The binder covers a stretch of strands on an immunity protein Imm33 domain-containing protein from Pseudomonadota. Aromatic and aliphatic side chains line this surface, and acidic loops and a short helix border it.

Target sequence: MENNPYKDIQIETCNKFHAPYLDCGWNLKLGISMNVKTGLMPINGLRTQPENGTNGWYIWAGEEMSQDEDFFVPLHTNHIPNWCEIVIPYLGLGVGWTFLVTPNYENVWDNEALRDKE

Starting minibinder, 93 residues: MSLFRPLRRIAARRAGLTLVEYERLSKTETRVTLRDRSGRTAVLVLDVTRIRLRPGQPLELDMSITPESADADGIRDSFLRAIERNLAPVRQR

In silico complex, binder last:
Amino acid sequence: MENNPYKDIQIETCNKFHAPYLDCGWNLKLGISMNVKTGLMPINGLRTQPENGTNGWYIWAGEEMSQDEDFFVPLHTNHIPNWCEIVIPYLGLGVGWTFLVTPNYENVWDNEALRDKE
Amino acid sequence: MSLFRPLRRIAARRAGLTLVEYERLSKTETRVTLRDRSGRTAVLVLDVTRIRLRPGQPLELDMSITPESADADGIRDSFLRAIERNLAPVRQR
């Protein structure tokens, strides 16, 4: 039984972009940068294969990411509304799908190469 | 958490390579040991100086790959080709 209160809008977003739906794993972890709390835009996310208790999302602000090992911190997905509400509709996008958004701009696309063939 | 770790794994698999070992050397450098299906190994230093995402584009990497073991060119080339096919064009220094 799913306890994700945002499933409907996530499915709607997948339909809008003709993307496959993959449940976000409301109680799983994702990787997110603290810089999403600074007001820096755009907010980016890309989804890799879920593994080891994660849903595969990596989320950060600004067009470049740091290579520091602590740039992304683990966060339970159910904490996202308090950290970065703007990303919620996109969290149901399938593996390889990517978003880059602001309040006034939305770009969603598939990075096929991010999918592991297995 | 590092995004490059899953990407590195995908690229190795796509090249038919196994990642046997890795060691972070600096902020941008990682030493990896890759093994091909015949059991040959190569030690490579990956220097990734920038990762960028632009709208509608694959990831973009500024990276170089330097062999540290003998007879590593074949594995290095296969690994680089797999990265370029699965990520945006790699800009080398």

All structures and binding effects here are computed rather than measured, so they may be mistaken. Each mutant is made from and compared with the parent, the best binder so far, which is replaced only when a mutant improves on it.

What does p.Arg24His/p.Arg50Asn/p.Leu53Phe do to the starting binder? It is predicted to diminish binding. On the binder's strands, His24 loses arginine's salt bridge to target Glu69 and hydrogen bond to the Gln67 backbone, while Asn50 adds a hydrogen bond to target Glu64. Loop residue Phe53 keeps leucine's partners, and no single substitution can be blamed.

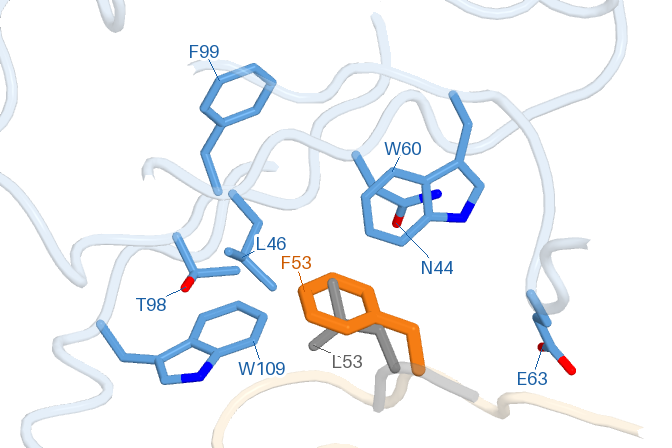
Binder p.Leu53Phe, old side chain gray and new orange, with target Asn44, Trp60 and Trp109 in blue. Throughout, dashed lines are the polar contacts of just the one model drawn; only those that persist from model to model count as bonds in the text.

How does p.Arg24Lys, in the first strand, fare? The predicted effect is neutral. Lysine keeps the charge but only grazes target Asp68 and Glu69, suggesting that arginine's salt bridge and hydrogen bond bring little net benefit.

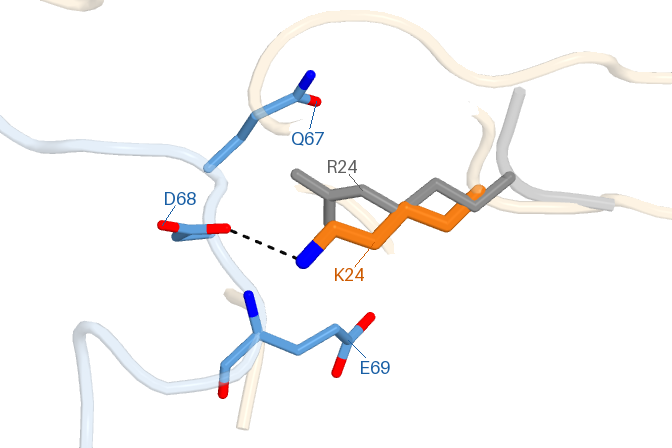
Binder p.Arg24Lys beside target Gln67, Asp68 and Glu69.

What about p.Leu53Phe alone? It is expected to reduce affinity. Like leucine, the ring rests against target Asn44, Trp60, Thr98 and Trp109, but binder Gln57 and Met1 lose backbone hydrogen bonds to target Trp109 and Glu69, respectively. The added bulk may shift the binder.

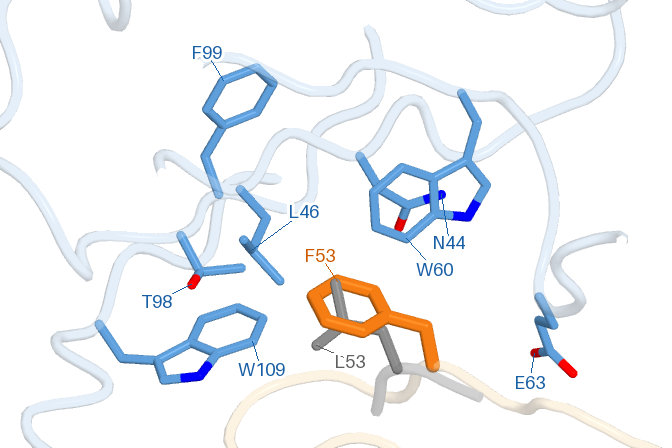
Binder p.Leu53Phe among target Asn44, Trp60, Thr98 and Trp109.

What follows from p.Pro6Glu/p.Arg14Val/p.Leu53Gly? This mutant is a far poorer predicted binder and cannot be placed reliably on the target. Gly53 has no side chain to offer target Trp60 and Trp109, and Val14, in the first helix, cannot reproduce arginine's hydrogen bond to the target's Arg115 backbone. Either loss could matter, as could the new charge at binder position 6.

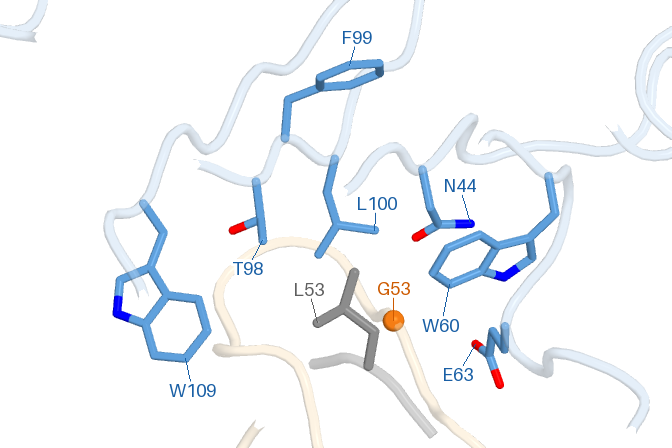
Binder p.Leu53Gly with target Trp60, Thr98 and Trp109.

How does the complex respond to p.Leu3Arg/p.Pro58Glu? The pair is predicted to destabilize it severely, leaving the binding geometry uncertain. In the parent, first-helix Leu3 nestles against target Leu46, Tyr58 and Met65, whereas loop residue Pro58 hardly reaches the target. A charge in that hydrophobic patch is the likelier cause.

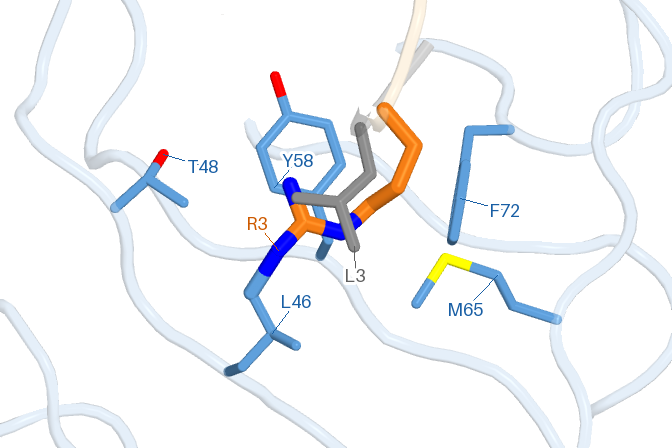
Binder p.Leu3Arg with target Leu46, Tyr58 and Met65.

What is the effect of p.Arg14Lys/p.Ile51Leu/p.Pro55Leu? It is expected to reduce affinity sharply, and no dependable arrangement emerges. The parent's Ile51, in the third strand, pairs its backbone with target Met65, and loop residue Pro55 lies against target Leu100 and Asn107. Losing isoleucine's strand preference or proline's rigidity might unsettle this segment, though Lys14 may also contribute.

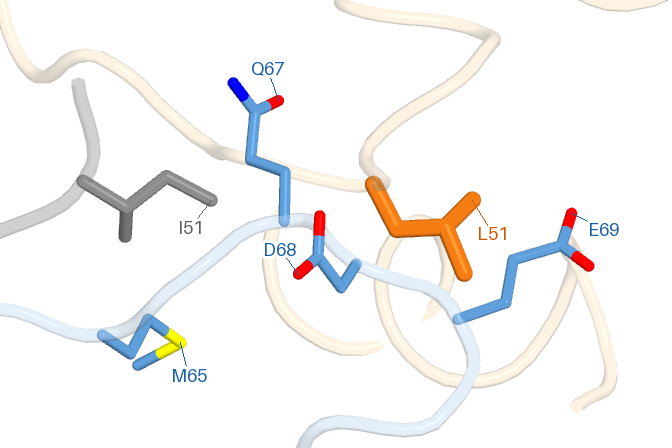
Binder p.Ile51Leu, laid onto the parent's pose, near target Met65 and Gln67.

How does p.Ile10Phe/p.Leu53Val/p.Gly56Ser compare with the parent? It is a poorer predicted binder. Phe10, in the first helix, extends its contacts to target Ala113 and Arg115, but the shorter Val53 no longer reaches target Thr98 or Trp109. Binder Pro55, next to the new serine, also leaves target Leu100 and Asn107, so a loosened loop may outweigh the helix's added contacts.

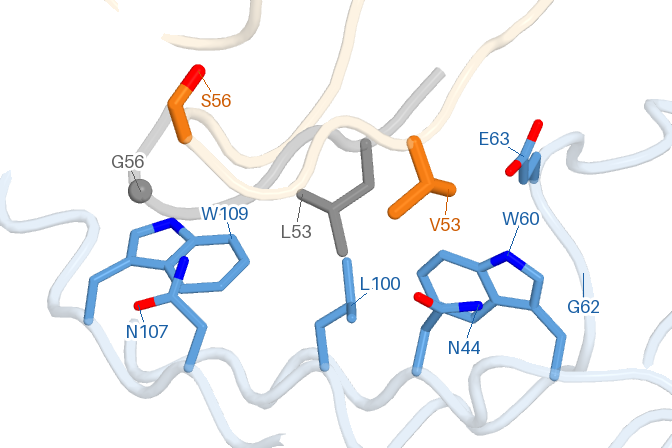
Binder p.Leu53Val/p.Gly56Ser with target Trp60, Asn107 and Trp109.

What happens with p.Val48His, in the third strand? Predicted binding is essentially unchanged. Either residue touches target Gln67 and hydrogen-bonds to it through the binder's backbone, which may explain the tolerance. The substitution is not kept.

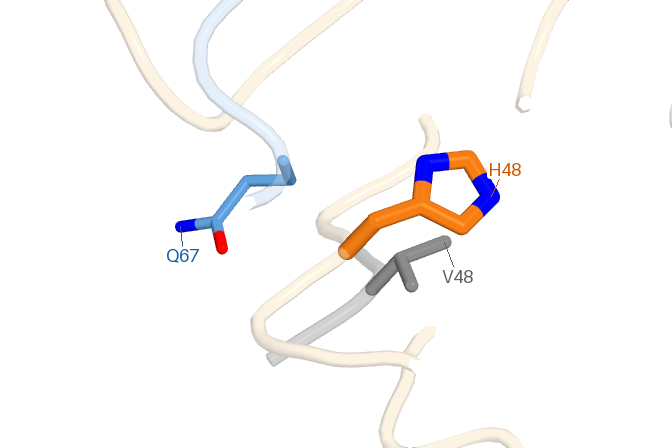
Binder p.Val48His next to target Gln67.

And p.Leu3Trp, in the first helix? The predicted effect is negative. Tryptophan retains target Leu46, Tyr58 and Met65 as neighbours and adds Phe72, so the contacts do not explain the decline. The large ring may simply fit less comfortably.

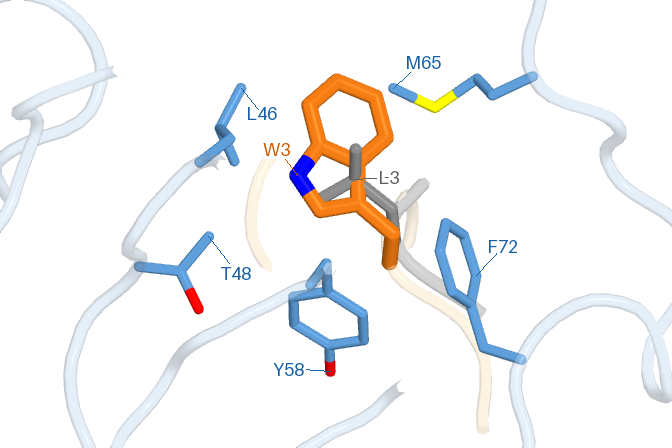
Binder p.Leu3Trp among target Leu46, Tyr58, Met65 and Phe72.

Where does p.Met1Phe/p.Leu53Gln lead? It is predicted to diminish binding. At the binder's N-terminus, Phe1 loses contact with target Tyr58 and the backbone hydrogen bonds to Glu69 and Phe72. Binder Gln53 gives up target Thr98 but hydrogen-bonds to Asn44 and the Phe99 backbone. The N-terminal losses are a plausible cause, though not an isolated one.

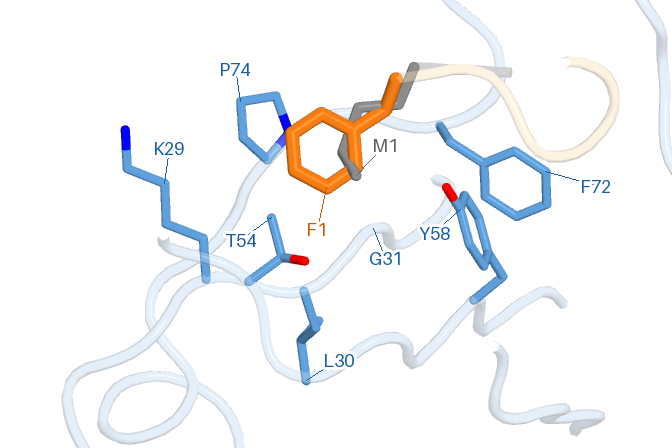
Binder p.Met1Phe with target Leu30, Tyr58, Phe72 and Pro74.

What does p.Leu3Glu/p.Ile10Leu do? These first-helix substitutions are predicted to destabilize the complex greatly. Leu10 preserves the contacts with target Leu114 and Asp116, but Glu3 leaves target Leu46 and Met65 and merely brushes Tyr58. As with arginine, a charged side chain seems ill suited to this patch.

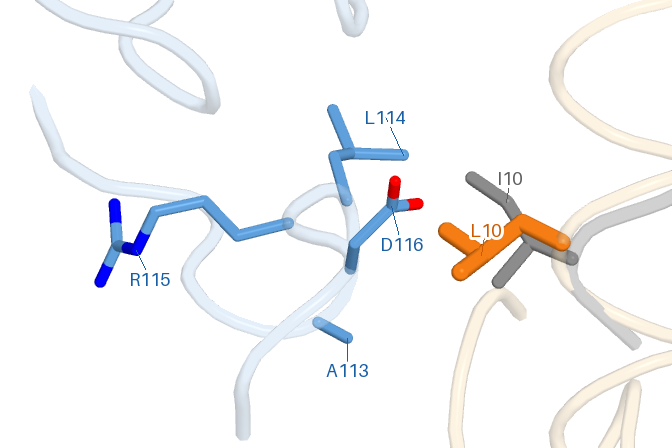
Binder p.Ile10Leu beside target Leu114 and Asp116.

How does p.Met1Leu/p.Arg14Tyr turn out? The predicted effect is strongly negative. Leu1 touches only target Tyr58 and Met65, without methionine's backbone hydrogen bonds, and Tyr14 finds no lasting partner. Binder Leu3 also parts from target Leu46 and Tyr58, suggesting that the N-terminal segment is displaced.

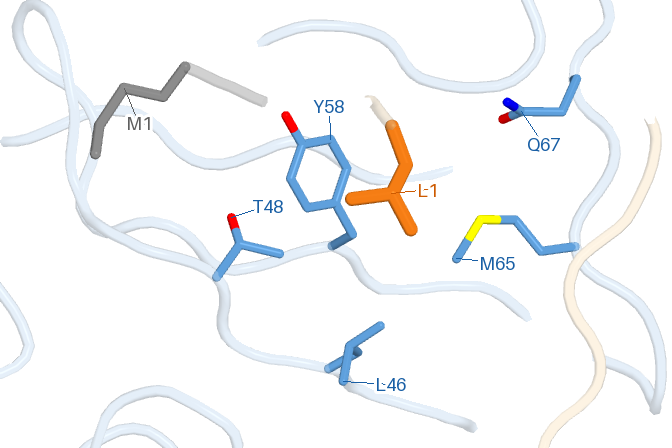
Binder p.Met1Leu, with the parent laid onto the new pose, near target Tyr58 and Met65.

What comes of p.Met1Lys/p.Leu53Phe/p.Leu59Met? These loop substitutions are expected to reduce affinity. Lys1 keeps only a glancing contact with target Tyr58, Phe53 trades target Asn44, Thr98 and Trp109 for Met65, and Met59 lets go of target Leu46. Lost hydrophobic packing at several sites probably adds up.

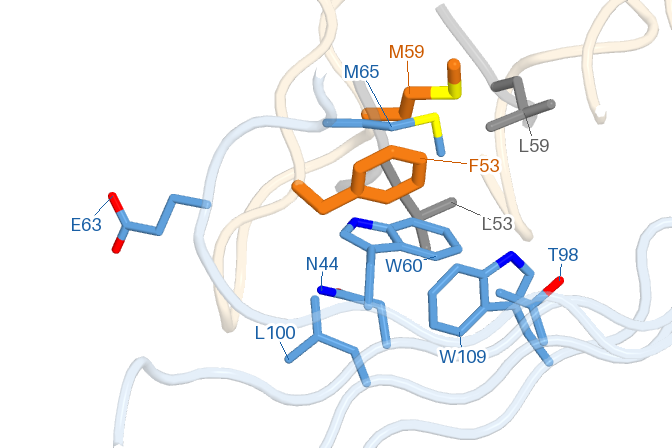
Binder p.Leu53Phe/p.Leu59Met with target Trp60, Met65 and Trp109.

What about p.Gly74Ala, in the second helix? Expected affinity stays about level, and the parent stands. Alanine generally suits helices better than glycine, but neither residue makes sustained contact with the target.

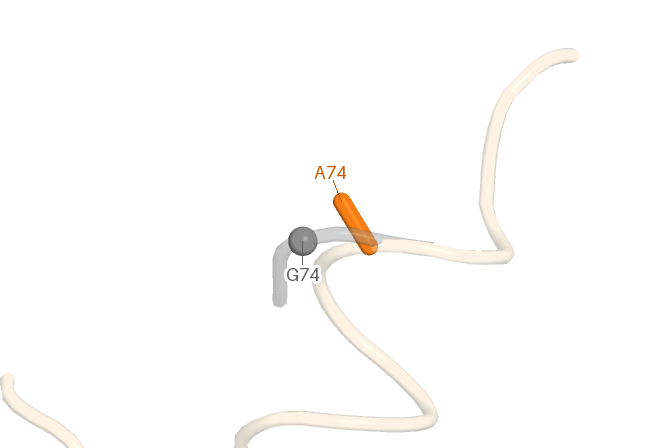
Binder p.Gly74Ala, with no target residue close enough to draw.

How does p.Met1Phe/p.Arg52Glu/p.Leu53Phe fare? It is a much poorer predicted binder. Phe1 again lacks methionine's backbone hydrogen bonds, and Phe53 loses the one to target Glu63. Glu52, in the third strand, drops arginine's contact with target Glu64, perhaps because like charges repel.

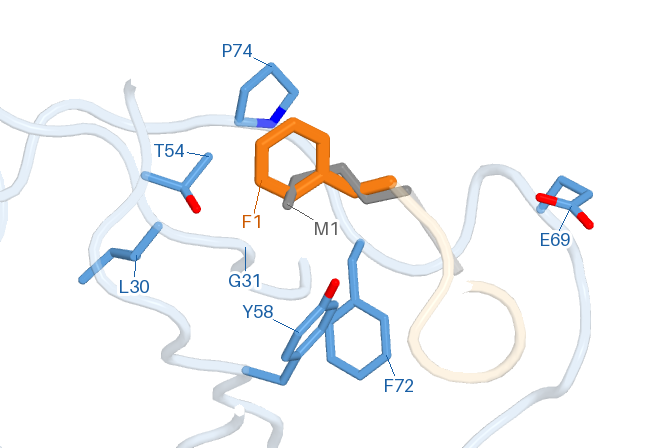
Binder p.Met1Phe with target Thr54, Tyr58, Glu69 and Phe72.

What follows from p.Pro6Leu/p.Leu53Gln/p.Pro89Val? It is predicted to boost binding, and this mutant becomes the parent. In the first helix, Leu6 settles against target Thr48, where proline only skimmed Tyr58. Gln53 again hydrogen-bonds to target Asn44 and the Phe99 backbone while lying against Trp60 and Trp109, so its amide appears to suit a partly polar pocket. Val89 has no stable target contact, and the credit cannot be divided among the three.

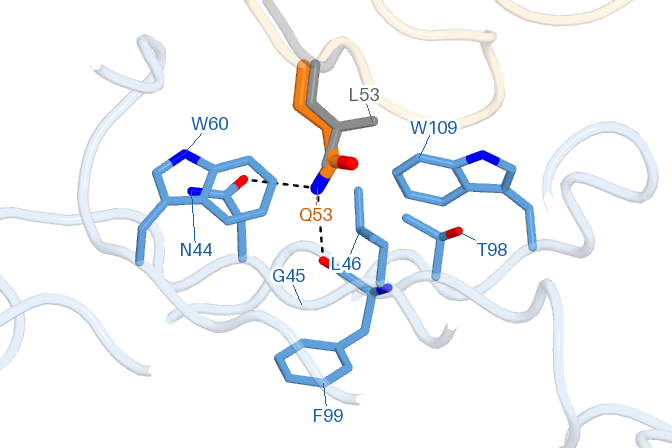
Binder p.Leu53Gln among target Asn44, Trp60, Phe99 and Trp109.

What does p.Arg24Val do to this parent? It is predicted to stabilize the complex and is carried forward. Valine still touches target Glu69 but cannot hydrogen-bond to the Gln67 backbone. Target Gln67 also exchanges a hydrogen bond with binder Val48 for one with the backbone of binder Thr28. The contacts do not clearly explain the gain; valine's preference for strands may help.

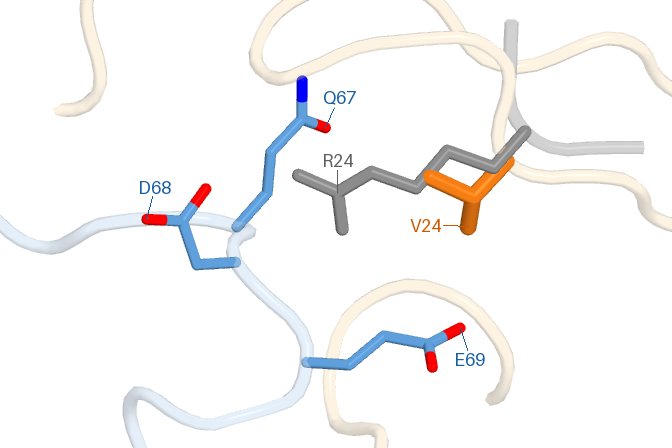
Binder p.Arg24Val beside target Gln67, Asp68 and Glu69.

How does p.Arg8Met/p.Leu80Ile compare? The pair is expected to enhance affinity and is kept. Neither new helix residue holds a contact with the target, and Met8 forfeits arginine's hydrogen bond to target Gln67. The benefit may be indirect: binder Met1 regains target Leu30 and its backbone bond to Glu69, while binder Arg13 leans on target Asp116.

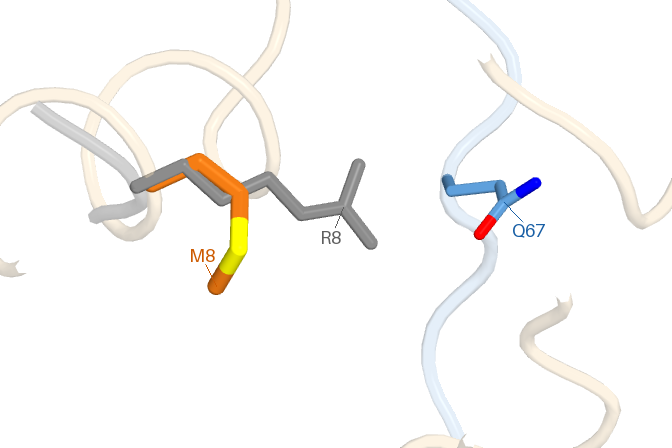
Binder p.Arg8Met near target Gln67.

This mutant is the best overall and a far better predicted binder than the start, carrying p.Pro6Leu/p.Arg8Met/p.Arg24Val/p.Leu53Gln/p.Leu80Ile/p.Pro89Val.

Final sequence: MSLFRLLMRIAARRAGLTLVEYEVLSKTETRVTLRDRSGRTAVLVLDVTRIRQRPGQPLELDMSITPESADADGIRDSFIRAIERNLAVVRQR

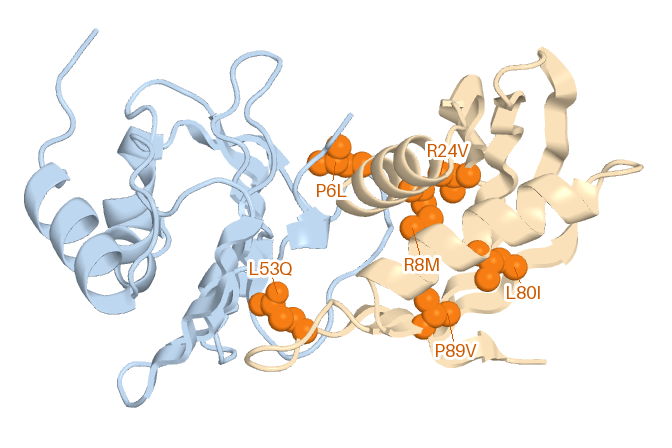
The final complex, target pale blue and binder pale orange, with side chains that differ from the start as orange spheres.

The predictions favor a binder anchored in two places. One is the N-terminus, where Met1 and Leu3 cover the target's hydrophobic patch of Leu30, Leu46, Tyr58, Met65 and Phe72 with medium-sized nonpolar side chains. The other runs from binder Ile51 to Pro55, with backbone bonds to target Met65 and Glu63, leucine or glutamine at position 53 against target Trp60 and Trp109, and proline against target Leu100. Glutamine adds hydrogen bonds, although its benefit is never tested alone.

Around these anchors, the best model has leucine at binder position 6, valine at 24, and arginines at 9, 13 and 14 facing target Glu51, Asp116 and Glu112. The predictions disfavor tryptophan at binder position 3 and phenylalanine at 53. On the less direct evidence of combined substitutions, they also argue against replacing Met1, putting a charge at 3, shrinking residue 53, or placing an acid at 52 beside the target's acidic loop.